A minibinder against a Shimia DUF5333 family protein

The starting design is a helical minibinder of 65 residues that lays its third helix, part of its first helix and its N-terminal loop against a DUF5333 family protein from unclassified Shimia. All structures and effects described here come from computation, not from experiment.

Target sequence: MKLRFVFAVGLGVVSIGSPALAQSKYDVFVGQYMAAAHVVTNCDEFTVSSAQEAGTIAKTQEGLRRQKVLKSLFYGKTAWLNAQGDSTLSERGVDPKNTKKICRFGRAVVGTDDAIGRFLGKK

Starting design: MEEAFRLFKIFFGNLSSSRAEELKKKYEKIIEEFEKKGVDEEKVLEAMADLHQKVIEAVKKEKKQ

Predicted complex (target, then binder):
């Protein structure tokens, strides 16, 4: 089948998953926000940006659609949202179950341009 | 909508019981009204984002700084 071969060859060279790639950018952003929320859950010294502020950052800094970010944050399943946040911390070398390391990470990135730290503030 | 409540729940424990209950009731009213009236999803998301911002602002005000 020529369509099947074109699918395999052409998509292997060109980005194959346009819808999956778009979700991937949104999933990355949501994971960064949920990582910040997880830091606040574990560390009483921090605050986290509101969903309104997160939507503004998504649009102005990442070129993402605000409403799509808000939909993920408000309609996303808890297990999926937590997994995105935990995975994002793990990629930074932070065990999401280790409160001391989570708080140390929060102190290291708060007030910076860090992808997670941009959502954090000090109380 | 249960998942959206989780974002609010992070902060309700930092508020007085009456303030937390008041904001929780506003959340429930937003959901009920929009589902009844068939308001589109984007208007619901805006109302939820506004409420979430108010919850965070209330938490900041209840802490002495």
């Amino acid at each position: 089948m020529k369509l099947r071969f074109v699918f395999a060859v052409g998509l292997g060279v060109v980005s194959i998953g346009s819808p999956a790639l778009a979700q991937s950018k949104y999933d990355v952003f949501v994971g960064q926000y949920m990582a910040a929320a997880h830091v606040v859950t574990n560390c009483d010294e921090f605050t986290v940006s509101s969903a309104q502020e997160a939507g503004t950052i998504a649009k102005t800094q990442e070129g993402l659609r605000r409403q799509k970010v808000l939909k993920s944050l408000f309609y996303g399943k808890t297990a999926w949202l937590n997994a995105q946040g935990d995975s994002t911390l793990s990629e930074r070398g932070v065990d999401p179950k280790n409160t001391k390391k989570i708080c140390r990470f929060g102190r290291a990135v708060v007030g910076t341009d860090d992808a997670i730290g941009r959502f954090l503030g000090k109380k | 909508m249960e998942e959206a409540f989780r974002l609010f729940k992070i902060f309700f424990g930092n508020l007085s019981s009456s303030r937390a209950e008041e904001l929780k009731k506003k959340y429930e009213k937003i959901i009920e009204e929009f589902e009844k009236k068939g308001v589109d999803e984007e208007k619901v998301l805006e109302a939820m984002a506004d409420l979430h911002q108010k919850v965070i602002e209330a938490v900041k005000k209840e802490k002495k700084q």

The binder's L7, F8, L45, M48 and H52 gather around F74, on a target helix. Nearby, binder E41 and E46 form salt bridges with target K71 and R66, and the N-terminal loop lies against target Y75, K77 and T78. The later turns of helix 3 run past target Q52, S50 and T47.

The first variant combines E41W and A49M in helix 3. Binder E41 touches target Y75 as well as pairing with K71, and A49 sits against target Q52 and L70. Predicted affinity is far lower than for the starting design, and no reliable bound structure emerges. A lost salt bridge or crowding at the alanine's site could be responsible. Neither substitution is kept.

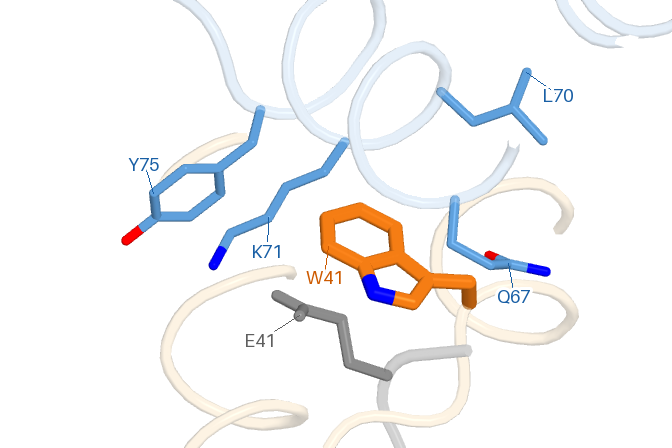
E41W beside target Q67, L70, K71 and Y75, with the old side chain in gray, the new one in orange and target residues in blue. Throughout, dashed lines are the polar contacts of just the one model drawn; the description keeps to bonds found in a majority of the models.

R6G removes a loop side chain that rests on target T78 and hydrogen bonds to it. Predicted binding stays about where it was. The glycine only grazes target F74, G76, T78 and L81, and the backbone hydrogen bond from binder A4 to target F74 disappears. New packing of binder L7 on target Y33 and F11 on target A37 may compensate. The starting design is retained.

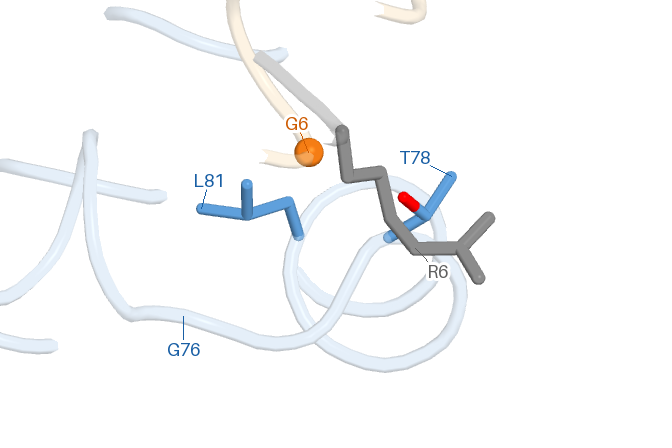
R6G near target G76, T78 and L81, with the old binder laid onto the new pose.

E41Q, E42Q and E46L neutralize an acidic stretch of helix 3. E41 pairs with target K71, E42 touches target Q67, and E46 pairs with target R66 while hydrogen bonding to Q52 and Q67. One would expect this variant to bind far more weakly than the starting design. It cannot be placed on the target with confidence, plausibly because the target's basic patch loses its charge partners. The glutamates stay.

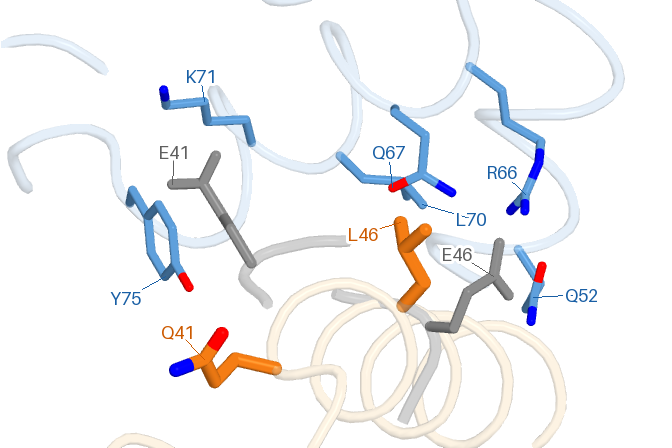
E46L and E41Q laid onto the earlier pose, near target Q52, R66, Q67 and K71.

Q53G strips the side chain from a helix 3 position that contacts target S50 and Q52. Its modelled affinity is lower than the starting design's, so it is set aside. The glycine scarcely reaches S50, and binder E46 loses its hydrogen bond to target Q52. Lost packing is a likely cause, perhaps compounded by glycine's poor fit to a helix.

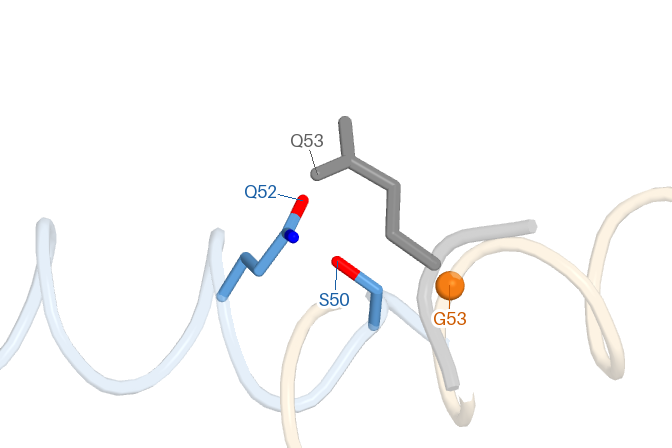
Q53G beside target S50 and Q52.

V44H replaces a helix 3 valine that only brushes target Y75. Predicted binding goes up sharply. The histidine lies against Y75 and hydrogen bonds to it, which suggests that a longer, polar ring can engage a tyrosine that valine hardly reaches. This apparently outweighs losses elsewhere, including the contact of binder L45 with target F74. The V44H variant becomes the best design so far.

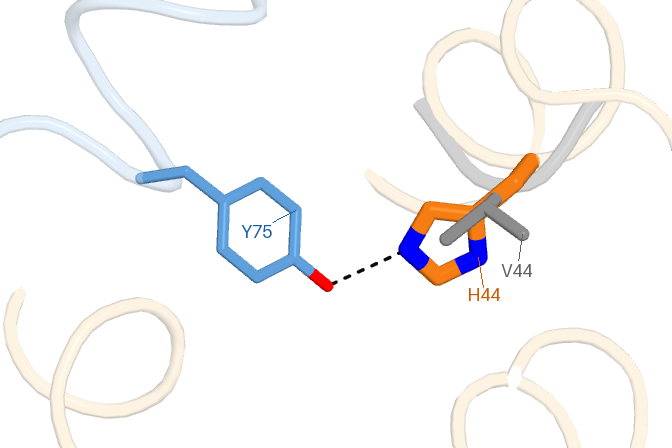
V44H beside target Y75.

E42L and M48L alter helix 3 residues that touch target Q67 and F74, respectively. The pair is expected to bind much more weakly than the best design so far and is dropped. Both leucines keep those partners, and there is even new packing around F74, but binder E46 loses its hydrogen bond to target Q67. Removing an acid near the target's basic patch may be costly, though the contacts hardly explain so large a fall.

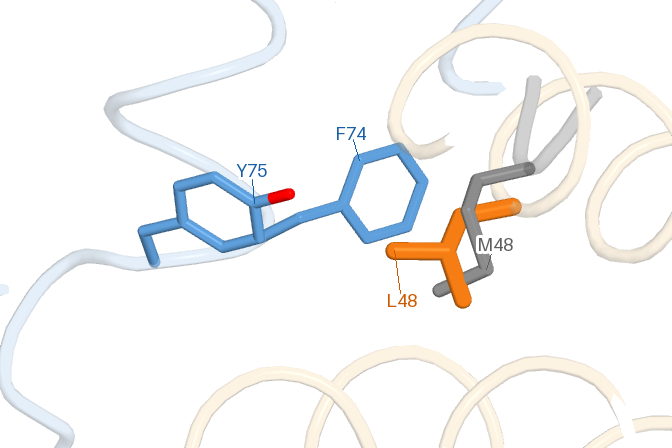
M48L beside target F74 and Y75.

Q53A shortens the glutamine that lies against target S50 and Q52. Computed affinity is lower than for the best design so far, and Q53 stays. The alanine makes only glancing contact with either residue. Since alanine suits a helix well, the simplest reading of both this variant and Q53G is that the position needs a side chain long enough to reach the target.

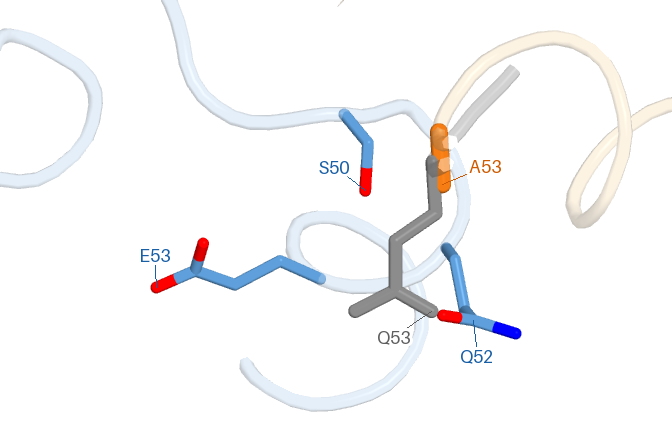
Q53A beside target S50, Q52 and E53.

The next variant carries F11K, H52F and Q53R. F11, in helix 1, contacts target V48; H52 touches target S50 and hydrogen bonds to the backbone of A51; and Q53 meets target S50 and Q52. Predicted binding falls steeply, with no dependable pose to inspect. Placing a charge against the nonpolar V48 is one plausible cause, but the three effects cannot be separated. None is carried forward.

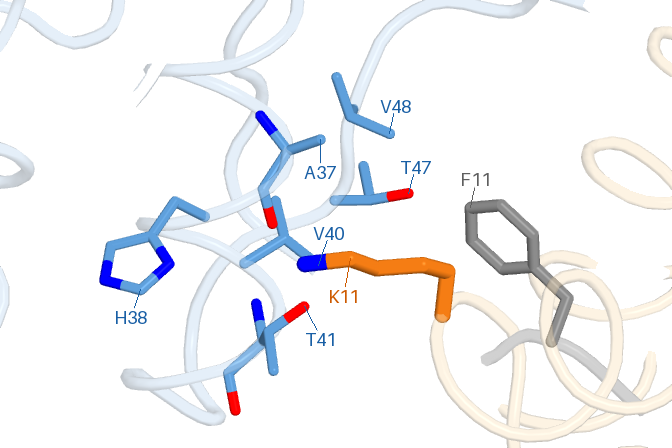
F11K laid onto the earlier pose, near target A37, V40, T41 and V48.

E3W and I56M act at opposite ends of the binder's chain. E3 hydrogen bonds to the backbone of target T78, and I56 rests on target S50. One would expect far weaker binding than with the best design so far. The methionine touches target S49 and S50, but the tryptophan merely skims the target from F74 to T78, and binder R6 shifts its contacts. A bulky ring may unsettle the loop while giving up a hydrogen bond. The pair is discarded.

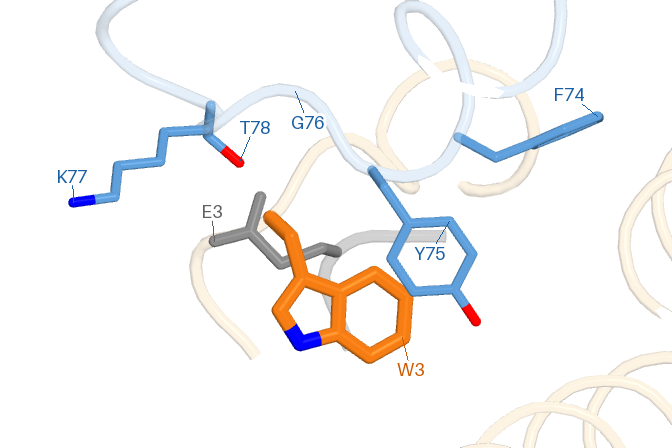
E3W beside target F74, Y75, G76, K77 and T78.

I10K, E42D and M48L come together. I10, in helix 1, is just within reach of target T41, while E42 contacts target Q67 and M48 contacts target F74. Predicted affinity is lower, and the best design so far is unchanged. The lysine packs against T41 and gains a salt bridge with target D44, and the other two positions keep their partners, so the contacts give no clear reason. An added salt bridge does not guarantee a better design.

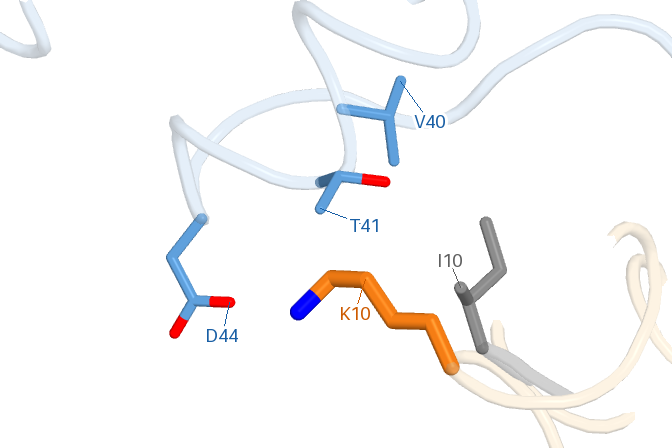
I10K beside target V40, T41 and D44.

L7K and F34T make two hydrophobic positions polar. L7, in helix 1, nestles against target L73 and F74, while F34, in helix 2, lightly touches target Y75. Modelled binding drops a long way, and no trustworthy complex results. The likeliest explanation is the cost of burying lysine's charge in a hydrophobic patch, although losing F34 could also disturb the binder's fold. Both original residues stay.

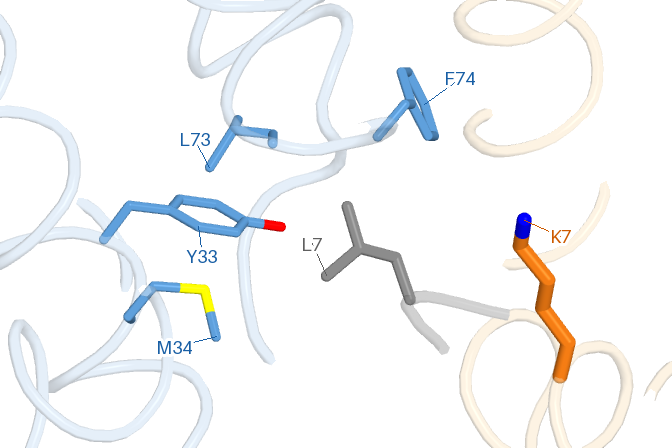
L7K laid onto the earlier pose, near target Y33, M34, L73 and F74.

R6S changes the loop arginine, which in the best design so far touches target T78 and L81 and hydrogen bonds to T78 and the backbone of L73 and G76. The variant is expected to bind far more weakly and is not kept. Serine retains only the packing on T78. Glycine is tolerated here in the starting design, so arginine may matter more once it holds this wider network, or glycine may let the loop adjust in a way serine cannot.

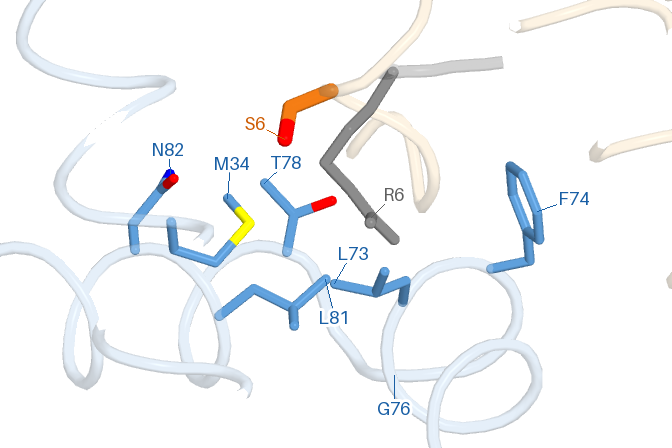
R6S near target L73, G76, T78 and L81.

K9E reverses the charge of a helix 1 residue that has no lasting contact with the target. Predicted affinity is similar to that of the best design so far. The glutamate finds no partner either, which probably explains why the charge matters little. K9 is retained.

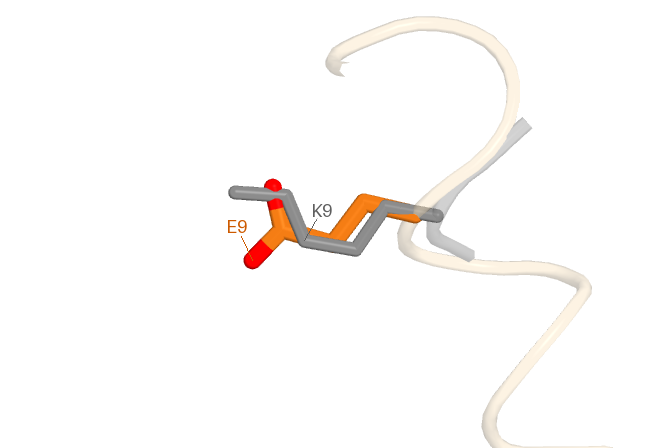
K9E, with no target residue close enough to be drawn.

H52F and K63R both lie in helix 3. H52 contacts target S50 and A51, hydrogen bonding to the latter's backbone, and K63 sits near the like charge of target K123. Predicted binding goes up. The phenylalanine trades the histidine's contacts for packing on target F74. The arginine hydrogen bonds to the backbone of target V40 and lies against V40, D44 and K123, so it may anchor the end of the helix. Neither effect is isolated, and both substitutions enter the best design so far.

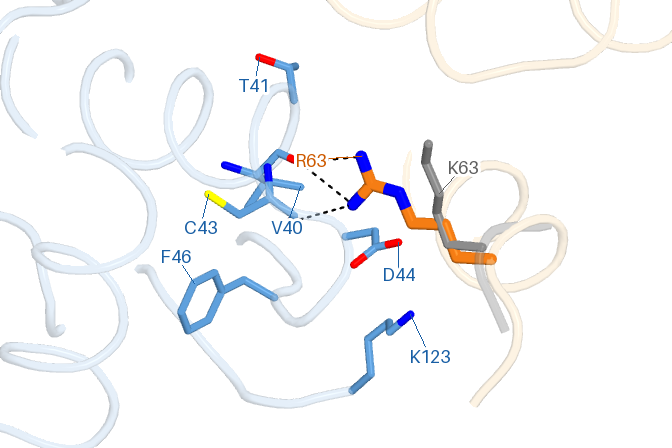
K63R near target V40, D44 and K123, with the old binder laid onto the new pose.

M48L now appears alone, replacing the methionine that rests on target F74. One would expect it to bind about as tightly as the best design so far. Leucine covers the same ring, so either hydrophobic side chain seems to serve, and M48 stays. This points toward the accompanying substitutions in the two earlier M48L variants, both of which alter E42, although their background differs.

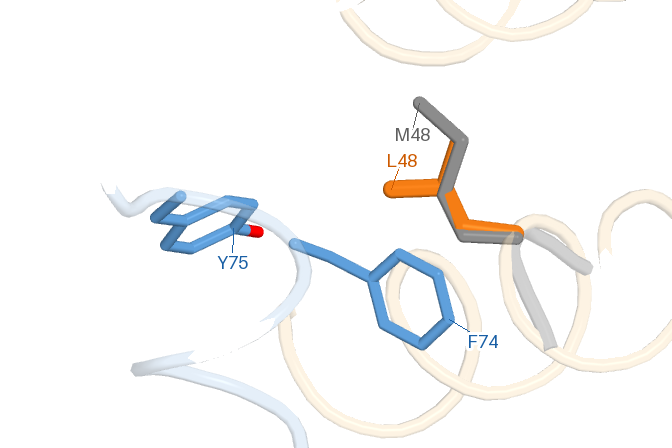
M48L beside target F74 and Y75.

F5Y, N14L and F52H change the loop, helix 1 and helix 3. F5 has no consistent target contact, N14 touches target T41, and F52 lies on target F74. Predicted affinity is higher than for the best design so far, and all three are kept. The tyrosine remains off the interface, and the leucine offers T41 a less polar neighbor. The restored histidine keeps F74 while regaining target S50 and the hydrogen bond to the A51 backbone. That mix of packing and polar contact may help, and it hints that K63R drives the preceding gain, but no variant separates these effects.

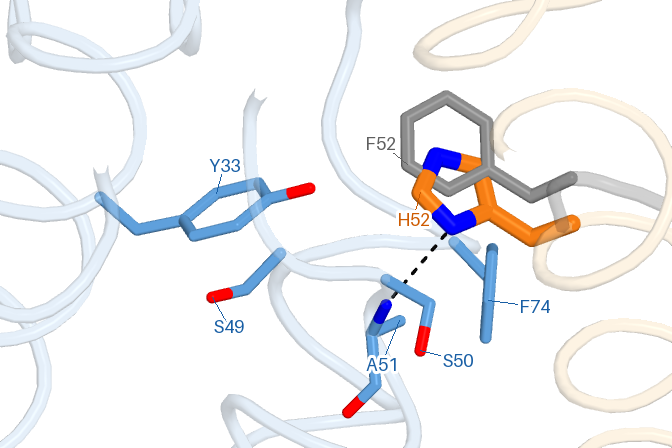
F52H near target S50, A51 and F74.

This variant is the best overall. It differs from the starting design by F5Y, N14L, V44H and K63R, has a confidently modelled interface, and is predicted to bind far better.

Final design: MEEAYRLFKIFFGLLSSSRAEELKKKYEKIIEEFEKKGVDEEKHLEAMADLHQKVIEAVKKERKQ

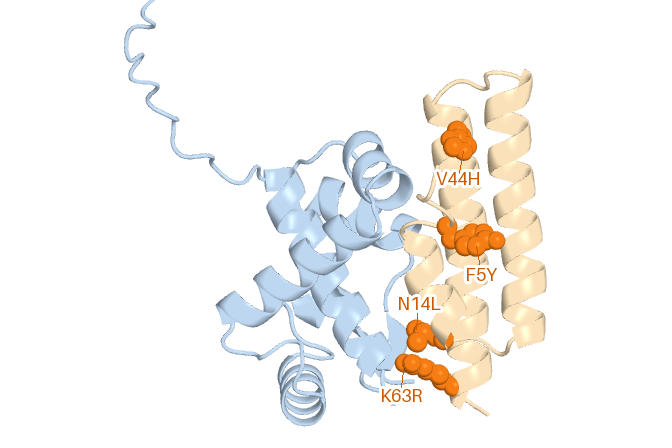
The final complex, with the target in pale blue, the binder in pale orange and the side chains that differ from the start as orange spheres.

The predictions favor a binder that surrounds target L70, L73 and F74 with hydrophobic side chains, here L7, F8, L45 and either methionine or leucine at 48. The clearest single gain is histidine at binder position 44, which both packs against target Y75 and hydrogen bonds to it. Around this core, the favored designs keep glutamates at 41, 42 and 46 facing target K71, Q67 and R66, arginine at 6 against the target backbone, and a side chain with glutamine's reach at 53. Arginine at 63, which in the final design hydrogen bonds to the backbone of target V40, C43 and F46, also looks useful, as do histidine at 52 and leucine at 14, though the evidence for these comes from combined substitutions.

The predictions argue against trimming binder position 53 or putting serine at 6. With less certainty about the individual cause, they also disfavor neutralizing the acidic stretch, placing lysine at the hydrophobic positions 7 and 11, and adding bulk at 3, 41 or 49.